# Designing a minibinder against 7,8-dihydroneopterin aldolase

The target was 7,8-dihydroneopterin aldolase from a Chitinophagaceae bacterium: MLTISLEDMKFHSGHGIYPEEKVIGNDFIVDISVSIEDKVPVDHLSQTVDYEKVYDTLSEEMGKVTPMLETLAYSCISKIKEDFPQSKTIKIKISKLHPPMPGEVGKSTITLDKTFDN

The starting binder, 79 residues long, was: NEEIRKKIEIIEAFMKLYRDRARKGVKPSKAPYYIKFPNVSVLFPPQNFPFDPDARKYYLRRILYLRRKKKIYEKELQQ

Modelled complex:
């Protein structure tokens, strides 16, 4: 299995259930890992399906304000799977910094790990 | 840093609204869908209210979050 990862991707978006979140926005950190079979003999395919396309797809999804981070995580994985149908596993971690909690919390995090039958 | 100053103004407007709602005991499930502030677009309501929380507690928690957010942006203006 070959795994490609982008870590500490920073976004500012209005994801959340509260009106102030949608208008003001919060900072998010996203990590993603995509695993494929390592039998690809030509490196051009792995370079063509590289980090830049993954980032562009995630950036587009992070721009679509979504109330529940769980839904956003599923949407991100679904779009990455569309872009890279050869994906065997896709794992995403989305952290909201300084979330709306009763007390001071540094971040809240959702992690979604999906395995696909290709 | 014009964008940050605008966010602080919006935060202050939300805090004023929520202080008023807390004082009046406005039920969160009955708050209007659309809140208009100067220079702010239409807002969406919260998605899940199976039971109305205590209005004062609900709005005060939102105010506390907004105060923390305001402090973060004020610090950024100094940089």
């Amino acid at each position: 299995m070959l795994t490609i990862s982008l870590e500490d991707m920073k976004f500012h978006s209005g994801h959340g259930i509260y009106p102030e979140e949608k208008v003001i926005g919060n900072d998010f950190i996203v990590d993603i890992s995509v695993s494929i079979e390592d039998k690809v003999p030509v490196d051009h395919l792995s370079q063509t399906v590289d980090y830049e396309k993954v980032y562009d797809t995630l950036s587009e999804e992070m721009g679509k304000v979504t109330p529940m981070l769980e839904t956003l995580a599923y949407s991100c994985i679904s779009k990455i799977k569309e872009d890279f149908p050869q994906s065997k596993t896709i794992k995403i971690k989305i952290s909201k910094l300084h979330p709306p909690m009763p007390g001071e919390v540094g971040k809240s995090t959702i992690t979604l790990d999906k395995t696909f039958d290709n | 840093n014009e964008e940050i100053r605008k966010k602080i103004e919006i935060i202050e407007a939300f805090m004023k609204l929520y202080r008023d709602r807390a004082r009046k005991g406005v039920k969160p499930s009955k708050a209007p869908y659309y809140i208009k502030f100067p220079n702010v677009s239409v807002l969406f309501p919260p998605q899940n209210f199976p039971f109305d929380p205590d209005a004062r507690k609900y709005y005060l928690r939102r105010i506390l979050y907004l105060r923390r957010k305001k402090k973060i942006y004020e610090k950024e203006l100094q940089q």

The site combined a short helical stretch of the target, running from Pro19 to Ile24, with nearby strand residues and the proline-rich loop from His98 to Glu104. The binder's first helix lay across target Val23 and Ile24 and reached His12. Its second helix met target Tyr18, Glu20 and Asn26 and ran along the loop.

Every structure and outcome here is a prediction, with no affinity measurement behind it. Each round made one swap in the baseline, the best design up to that point.

1. Arginine in place of Lys75, in the binder's second helix, left predicted binding about as it was. Neither side chain made lasting contact with the target, so trading one positive charge for another had little to act on. Elsewhere, binder Val42 met target Val23 and binder Lys7 lost its hydrogen bond to the target's Ile24 backbone, to no net effect.

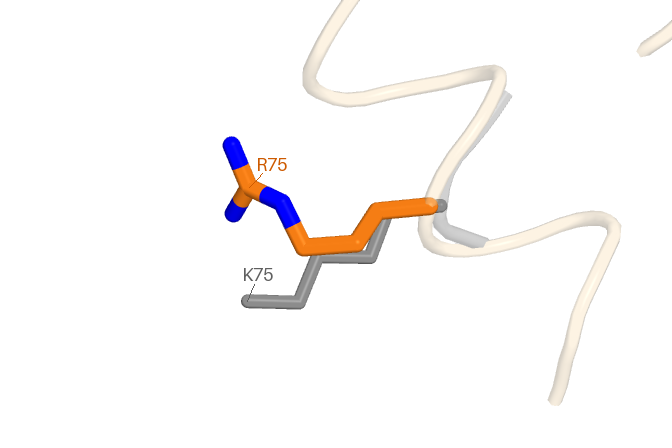
Arginine in place of Lys75, with the old side chain gray and the new one orange; target residues, blue in these close-ups, are too distant to appear here. Each close-up shows one of several predicted models, with close polar atoms joined by dashes; some don't hold up in repeat predictions, and the text doesn't count them.

2. When introduced into the second helix, serine in place of Tyr65 had little effect on predicted binding. The tyrosine had rested against target Glu20, Pro99 and Pro100 and hydrogen-bonded to Asn26, while serine kept only Pro100. Binder Arg68 gained a hydrogen bond to the target's Pro102 backbone, which may have compensated. The swap was not kept.

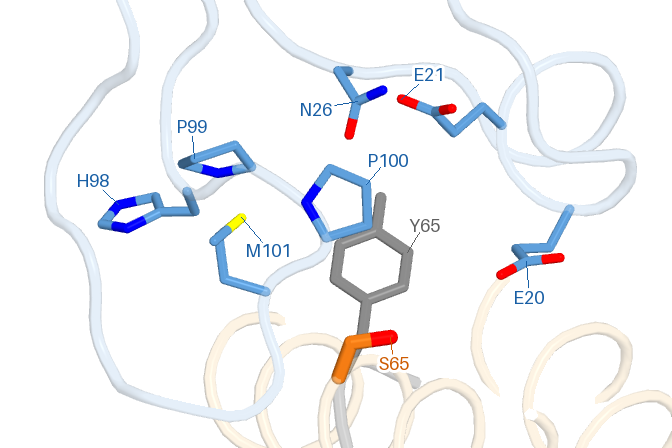
Serine in place of Tyr65, near target Glu20, Asn26, Pro99 and Pro100.

3. Tyrosine in place of Ile11, in the first helix, was a large predicted regression from the baseline. Both residues touched target Ile24, but binder Lys7 lost its hydrogen bonds to target His12 and the Ile24 backbone, and binder Ile10 left target Val23. Binder Phe14 gained contact with Ile24, yet the bulky ring probably disturbed the seating of the helix.

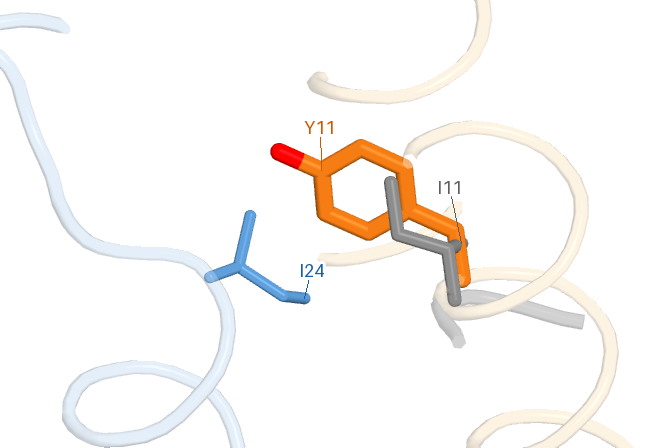
Tyrosine in place of Ile11, beside target Ile24.

4. With tyrosine in place of Arg62, in the second helix, the variant was predicted to bind far more weakly. The arginine had formed a salt bridge with target Glu20, lain against and hydrogen-bonded to target Tyr18, and hydrogen-bonded to the Pro100 backbone. The variant could not be placed reliably on the target. A neutral ring presumably could not replace a charged group able to serve several partners at once.

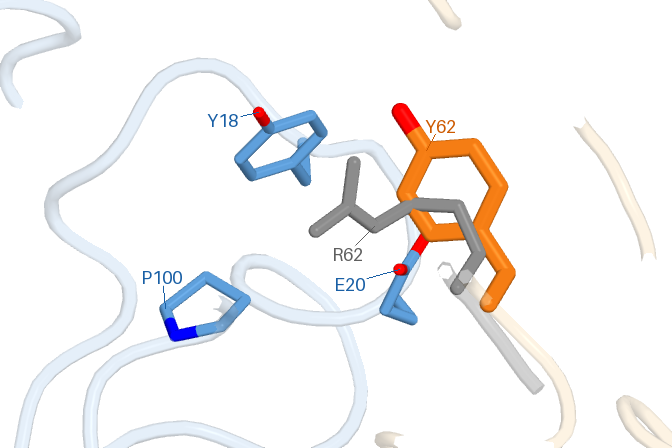
Tyrosine in place of Arg62, with target Tyr18, Glu20 and Pro100.

5. Phenylalanine in place of Ile11 was estimated to diminish binding. The ring still met target Ile24, but binder Lys7 again lost its bonds to His12 and the Ile24 backbone, and binder Tyr73 came away from Ile24. This suggested that tyrosine's hydroxyl had been, at most, only part of the trouble here.

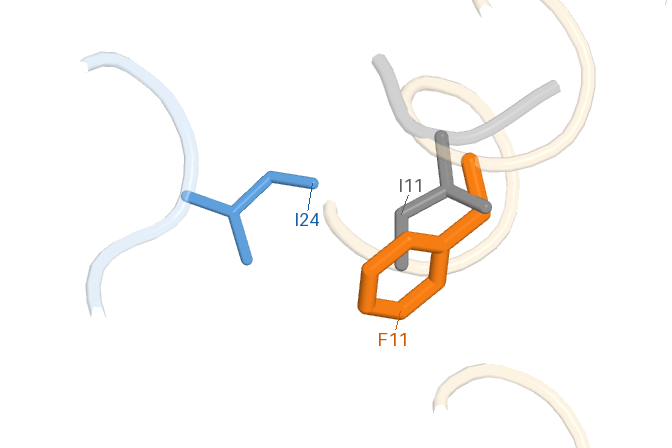
Phenylalanine in place of Ile11, beside target Ile24.

6. With methionine in place of Phe44, on the binder's second strand, the modelled hold on the target was essentially unchanged. Phenylalanine had leaned on target Lys22, whereas the flexible methionine lay against Pro19. Binder Pro45 also reached Pro19, and Val42 reached target Val23. One set of nonpolar contacts seemed as serviceable as the other, and the baseline stood.

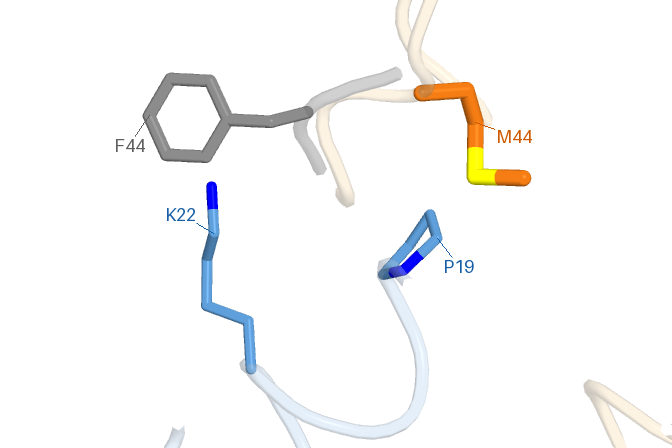
Methionine in place of Phe44, with target Pro19 and Lys22.

7. Methionine in place of Tyr65 weakened predicted binding. It gave up target Glu20, Pro99 and the Asn26 hydrogen bond, lying instead along Pro100, Met101 and Pro102. Serine had shed the same contacts without penalty, so their loss alone was no explanation. Methionine may have shifted the binder, since binder Tyr58 left target Tyr18 and binder Lys7 lost its backbone bond to Ile24.

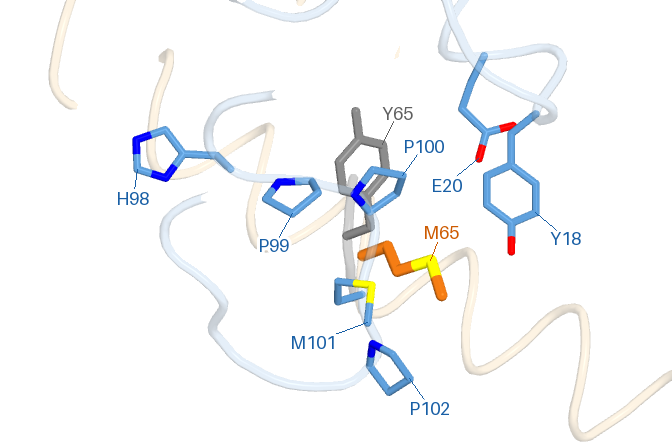
Methionine in place of Tyr65, near target Glu20 and the loop from His98 to Pro102.

8. Introduced near the end of the second helix, lysine in place of Glu76 had no appreciable effect on computed binding. The glutamate had made no persistent contact, and the lysine only grazed target Asp27. A positive charge should suit an acidic neighbour, but no salt bridge formed, and the swap was not kept.

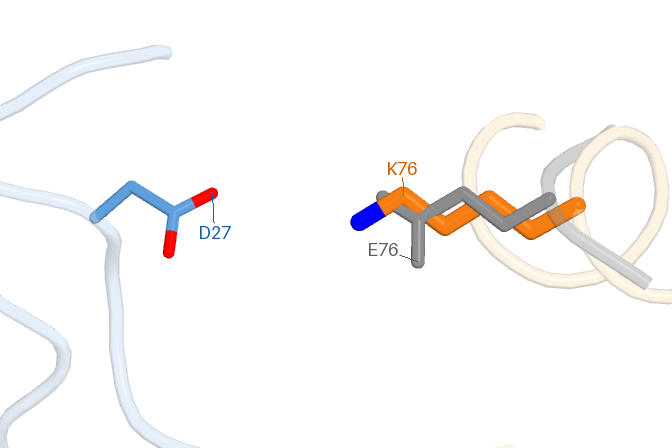
Lysine in place of Glu76, near target Asp27.

9. Leucine in place of Ile11 was a predicted step back from the baseline. It kept the contact with target Ile24, but binder Lys7 now merely rested on Ile24, having lost its bonds to that backbone and to His12. Leucine is the same size as isoleucine, so shape, perhaps the branch close to the backbone, seemed to matter. The His12 bond was the more suggestive loss, since the backbone bond had vanished without cost in round 1.

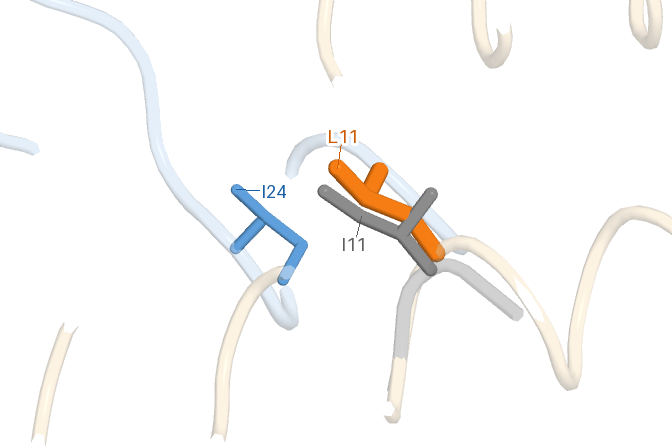
Leucine in place of Ile11, beside target Ile24.

10. The variant with isoleucine in place of Lys7, in the first helix, was expected to bind much more weakly than the baseline. Lysine had reached target His12 and the Ile24 backbone with its amino group, and a short hydrocarbon side chain can hydrogen-bond to neither. No trustworthy binding arrangement emerged, consistent with this position being a polar anchor.

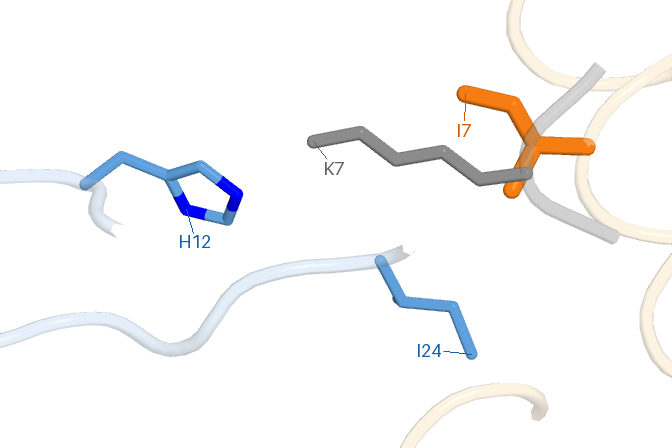
Isoleucine in place of Lys7, with the variant laid onto the earlier design's pose beside target His12 and Ile24.

11. Arginine in place of Pro45, in a binder loop, was estimated to make little difference to binding. Neither residue engaged the target consistently, and the added charge apparently found no partner.

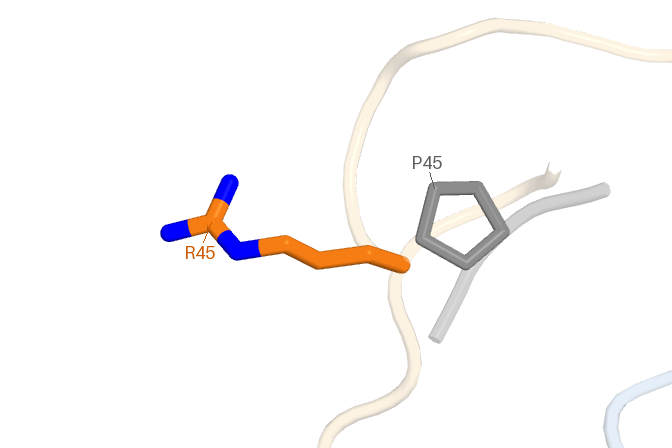
Arginine in place of Pro45, with no target residue near enough to draw.

12. With phenylalanine in place of Pro45, the binder's predicted grip was much the same. Unlike the baseline's proline, the ring settled against target Pro19. Aromatic rings often pair well with proline, but this contact brought no clear benefit, and the baseline stayed.

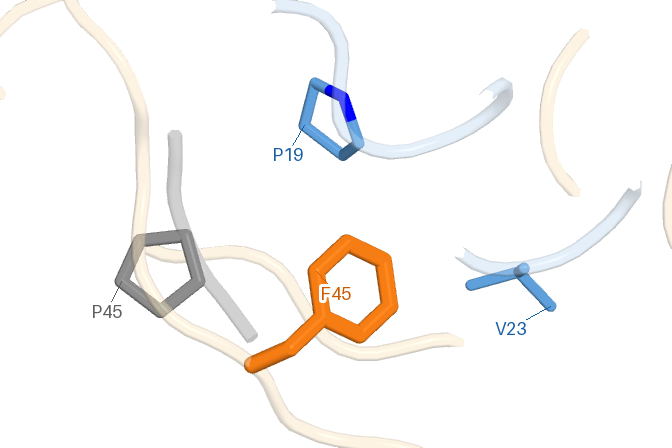
Phenylalanine in place of Pro45, with the old binder laid onto the new pose near target Pro19 and Val23.

13. Arginine in place of Glu76 strengthened predicted binding. Where glutamate had no partner, arginine formed a salt bridge with target Asp27, and binder Val42 also met target Val23. Since lysine had not helped, reversing the charge appeared insufficient; arginine's longer reach and broad guanidinium group probably let it engage the carboxylate. This became the baseline.

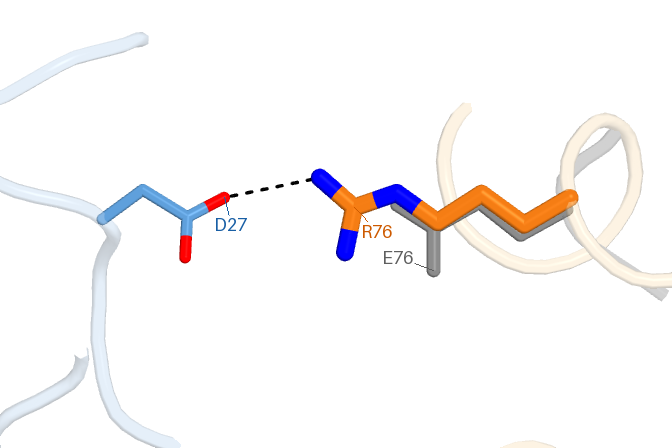
Arginine in place of Glu76, with target Asp27.

14. Introduced into this baseline's second helix, tyrosine in place of Lys69 impaired predicted binding. Lysine had hydrogen-bonded to target Asn26. Tyrosine lost that bond, instead lying against Ile24 and His98 and hydrogen-bonding to the Gly25 backbone. The new contacts apparently did not make up for removing a flexible, charged donor, and lysine was retained.

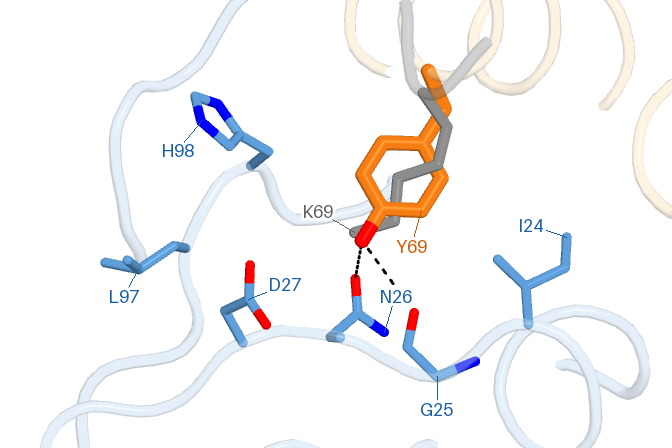
Tyrosine in place of Lys69, among target Ile24, Gly25, Asn26 and His98.

15. Alanine in place of Pro50, in a binder loop, was a predicted improvement on the baseline. Neither residue had any sustained contact with the target, so the contacts did not explain the gain. Freeing the backbone from proline's ring might have let the loop relax, but that is conjecture. The swap was carried forward alongside Arg76.

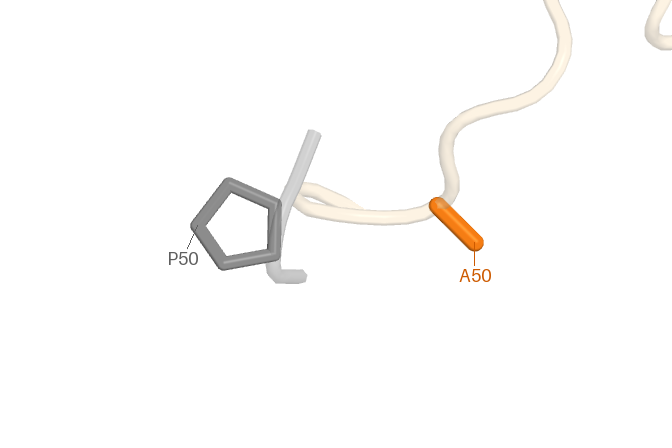
Alanine in place of Pro50, with the old binder laid onto the new pose and no target residue near enough to draw.

16. The variant with arginine in place of Lys7 was predicted to bind about as well as the baseline. Arginine kept the hydrogen bond to target His12 and lay against His12 and Ile24, though without the backbone bond. Binder Ile10 gained contact with Ile24 as Tyr73 lost it. A long donor reaching His12 seemed to suffice, but with no gain, lysine stayed.

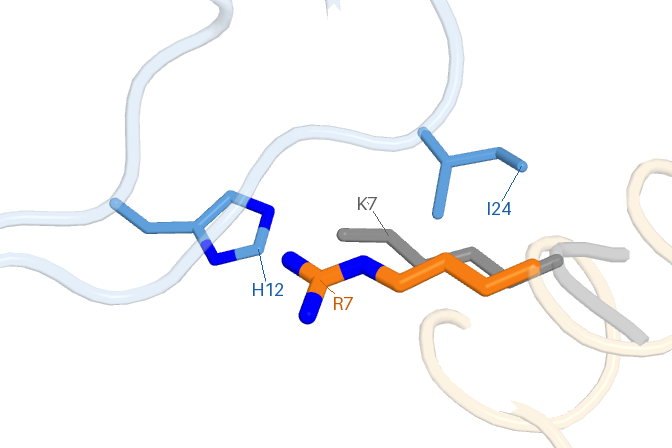
Arginine in place of Lys7, with target His12 and Ile24.

The best design came from round 15 and carried arginine in place of Glu76 and alanine in place of Pro50. It was predicted to bind far better than the starting binder, with a confidently modelled interface.

Its sequence was: NEEIRKKIEIIEAFMKLYRDRARKGVKPSKAPYYIKFPNVSVLFPPQNFAFDPDARKYYLRRILYLRRKKKIYEKRLQQ

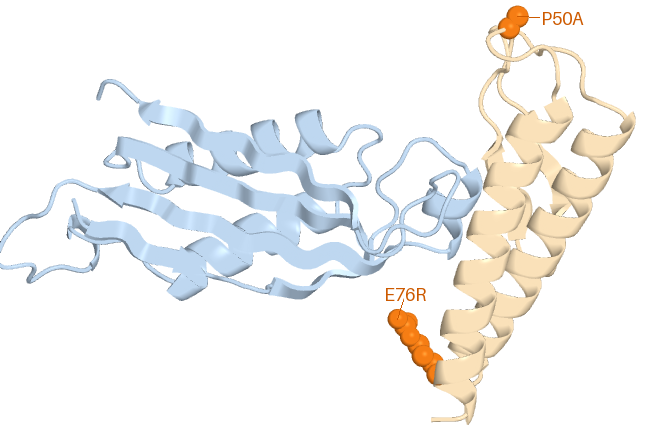
The whole final complex, with the target pale blue, the binder pale orange and the side chains that differ from the start as orange spheres.

For this target, the predictions favor a nonpolar core flanked by long, positively charged side chains. Those were binder Lys7 or arginine for target His12, Arg62 for Glu20, Lys69 for Asn26, and Arg76, rather than lysine, for Asp27. In the core, binder position 11 preferred isoleucine against target Ile24. Binder Ile10, Phe14 and Tyr73 helped cover target Val23 and Ile24, and binder Arg68 bonded to the backbone of the proline-rich loop, though none of these was varied.

Binder positions 44, 45 and 75 tolerated the swaps tried, position 65 accepted tyrosine or serine, and position 50 did better with alanine than proline. The predictions argue against isoleucine at 7, tyrosine at 62 or 69, methionine at 65, and leucine or the aromatic rings tried at 11. Added nonpolar contact alone brought no predicted gain, whereas giving up one of the charged anchors consistently carried a cost.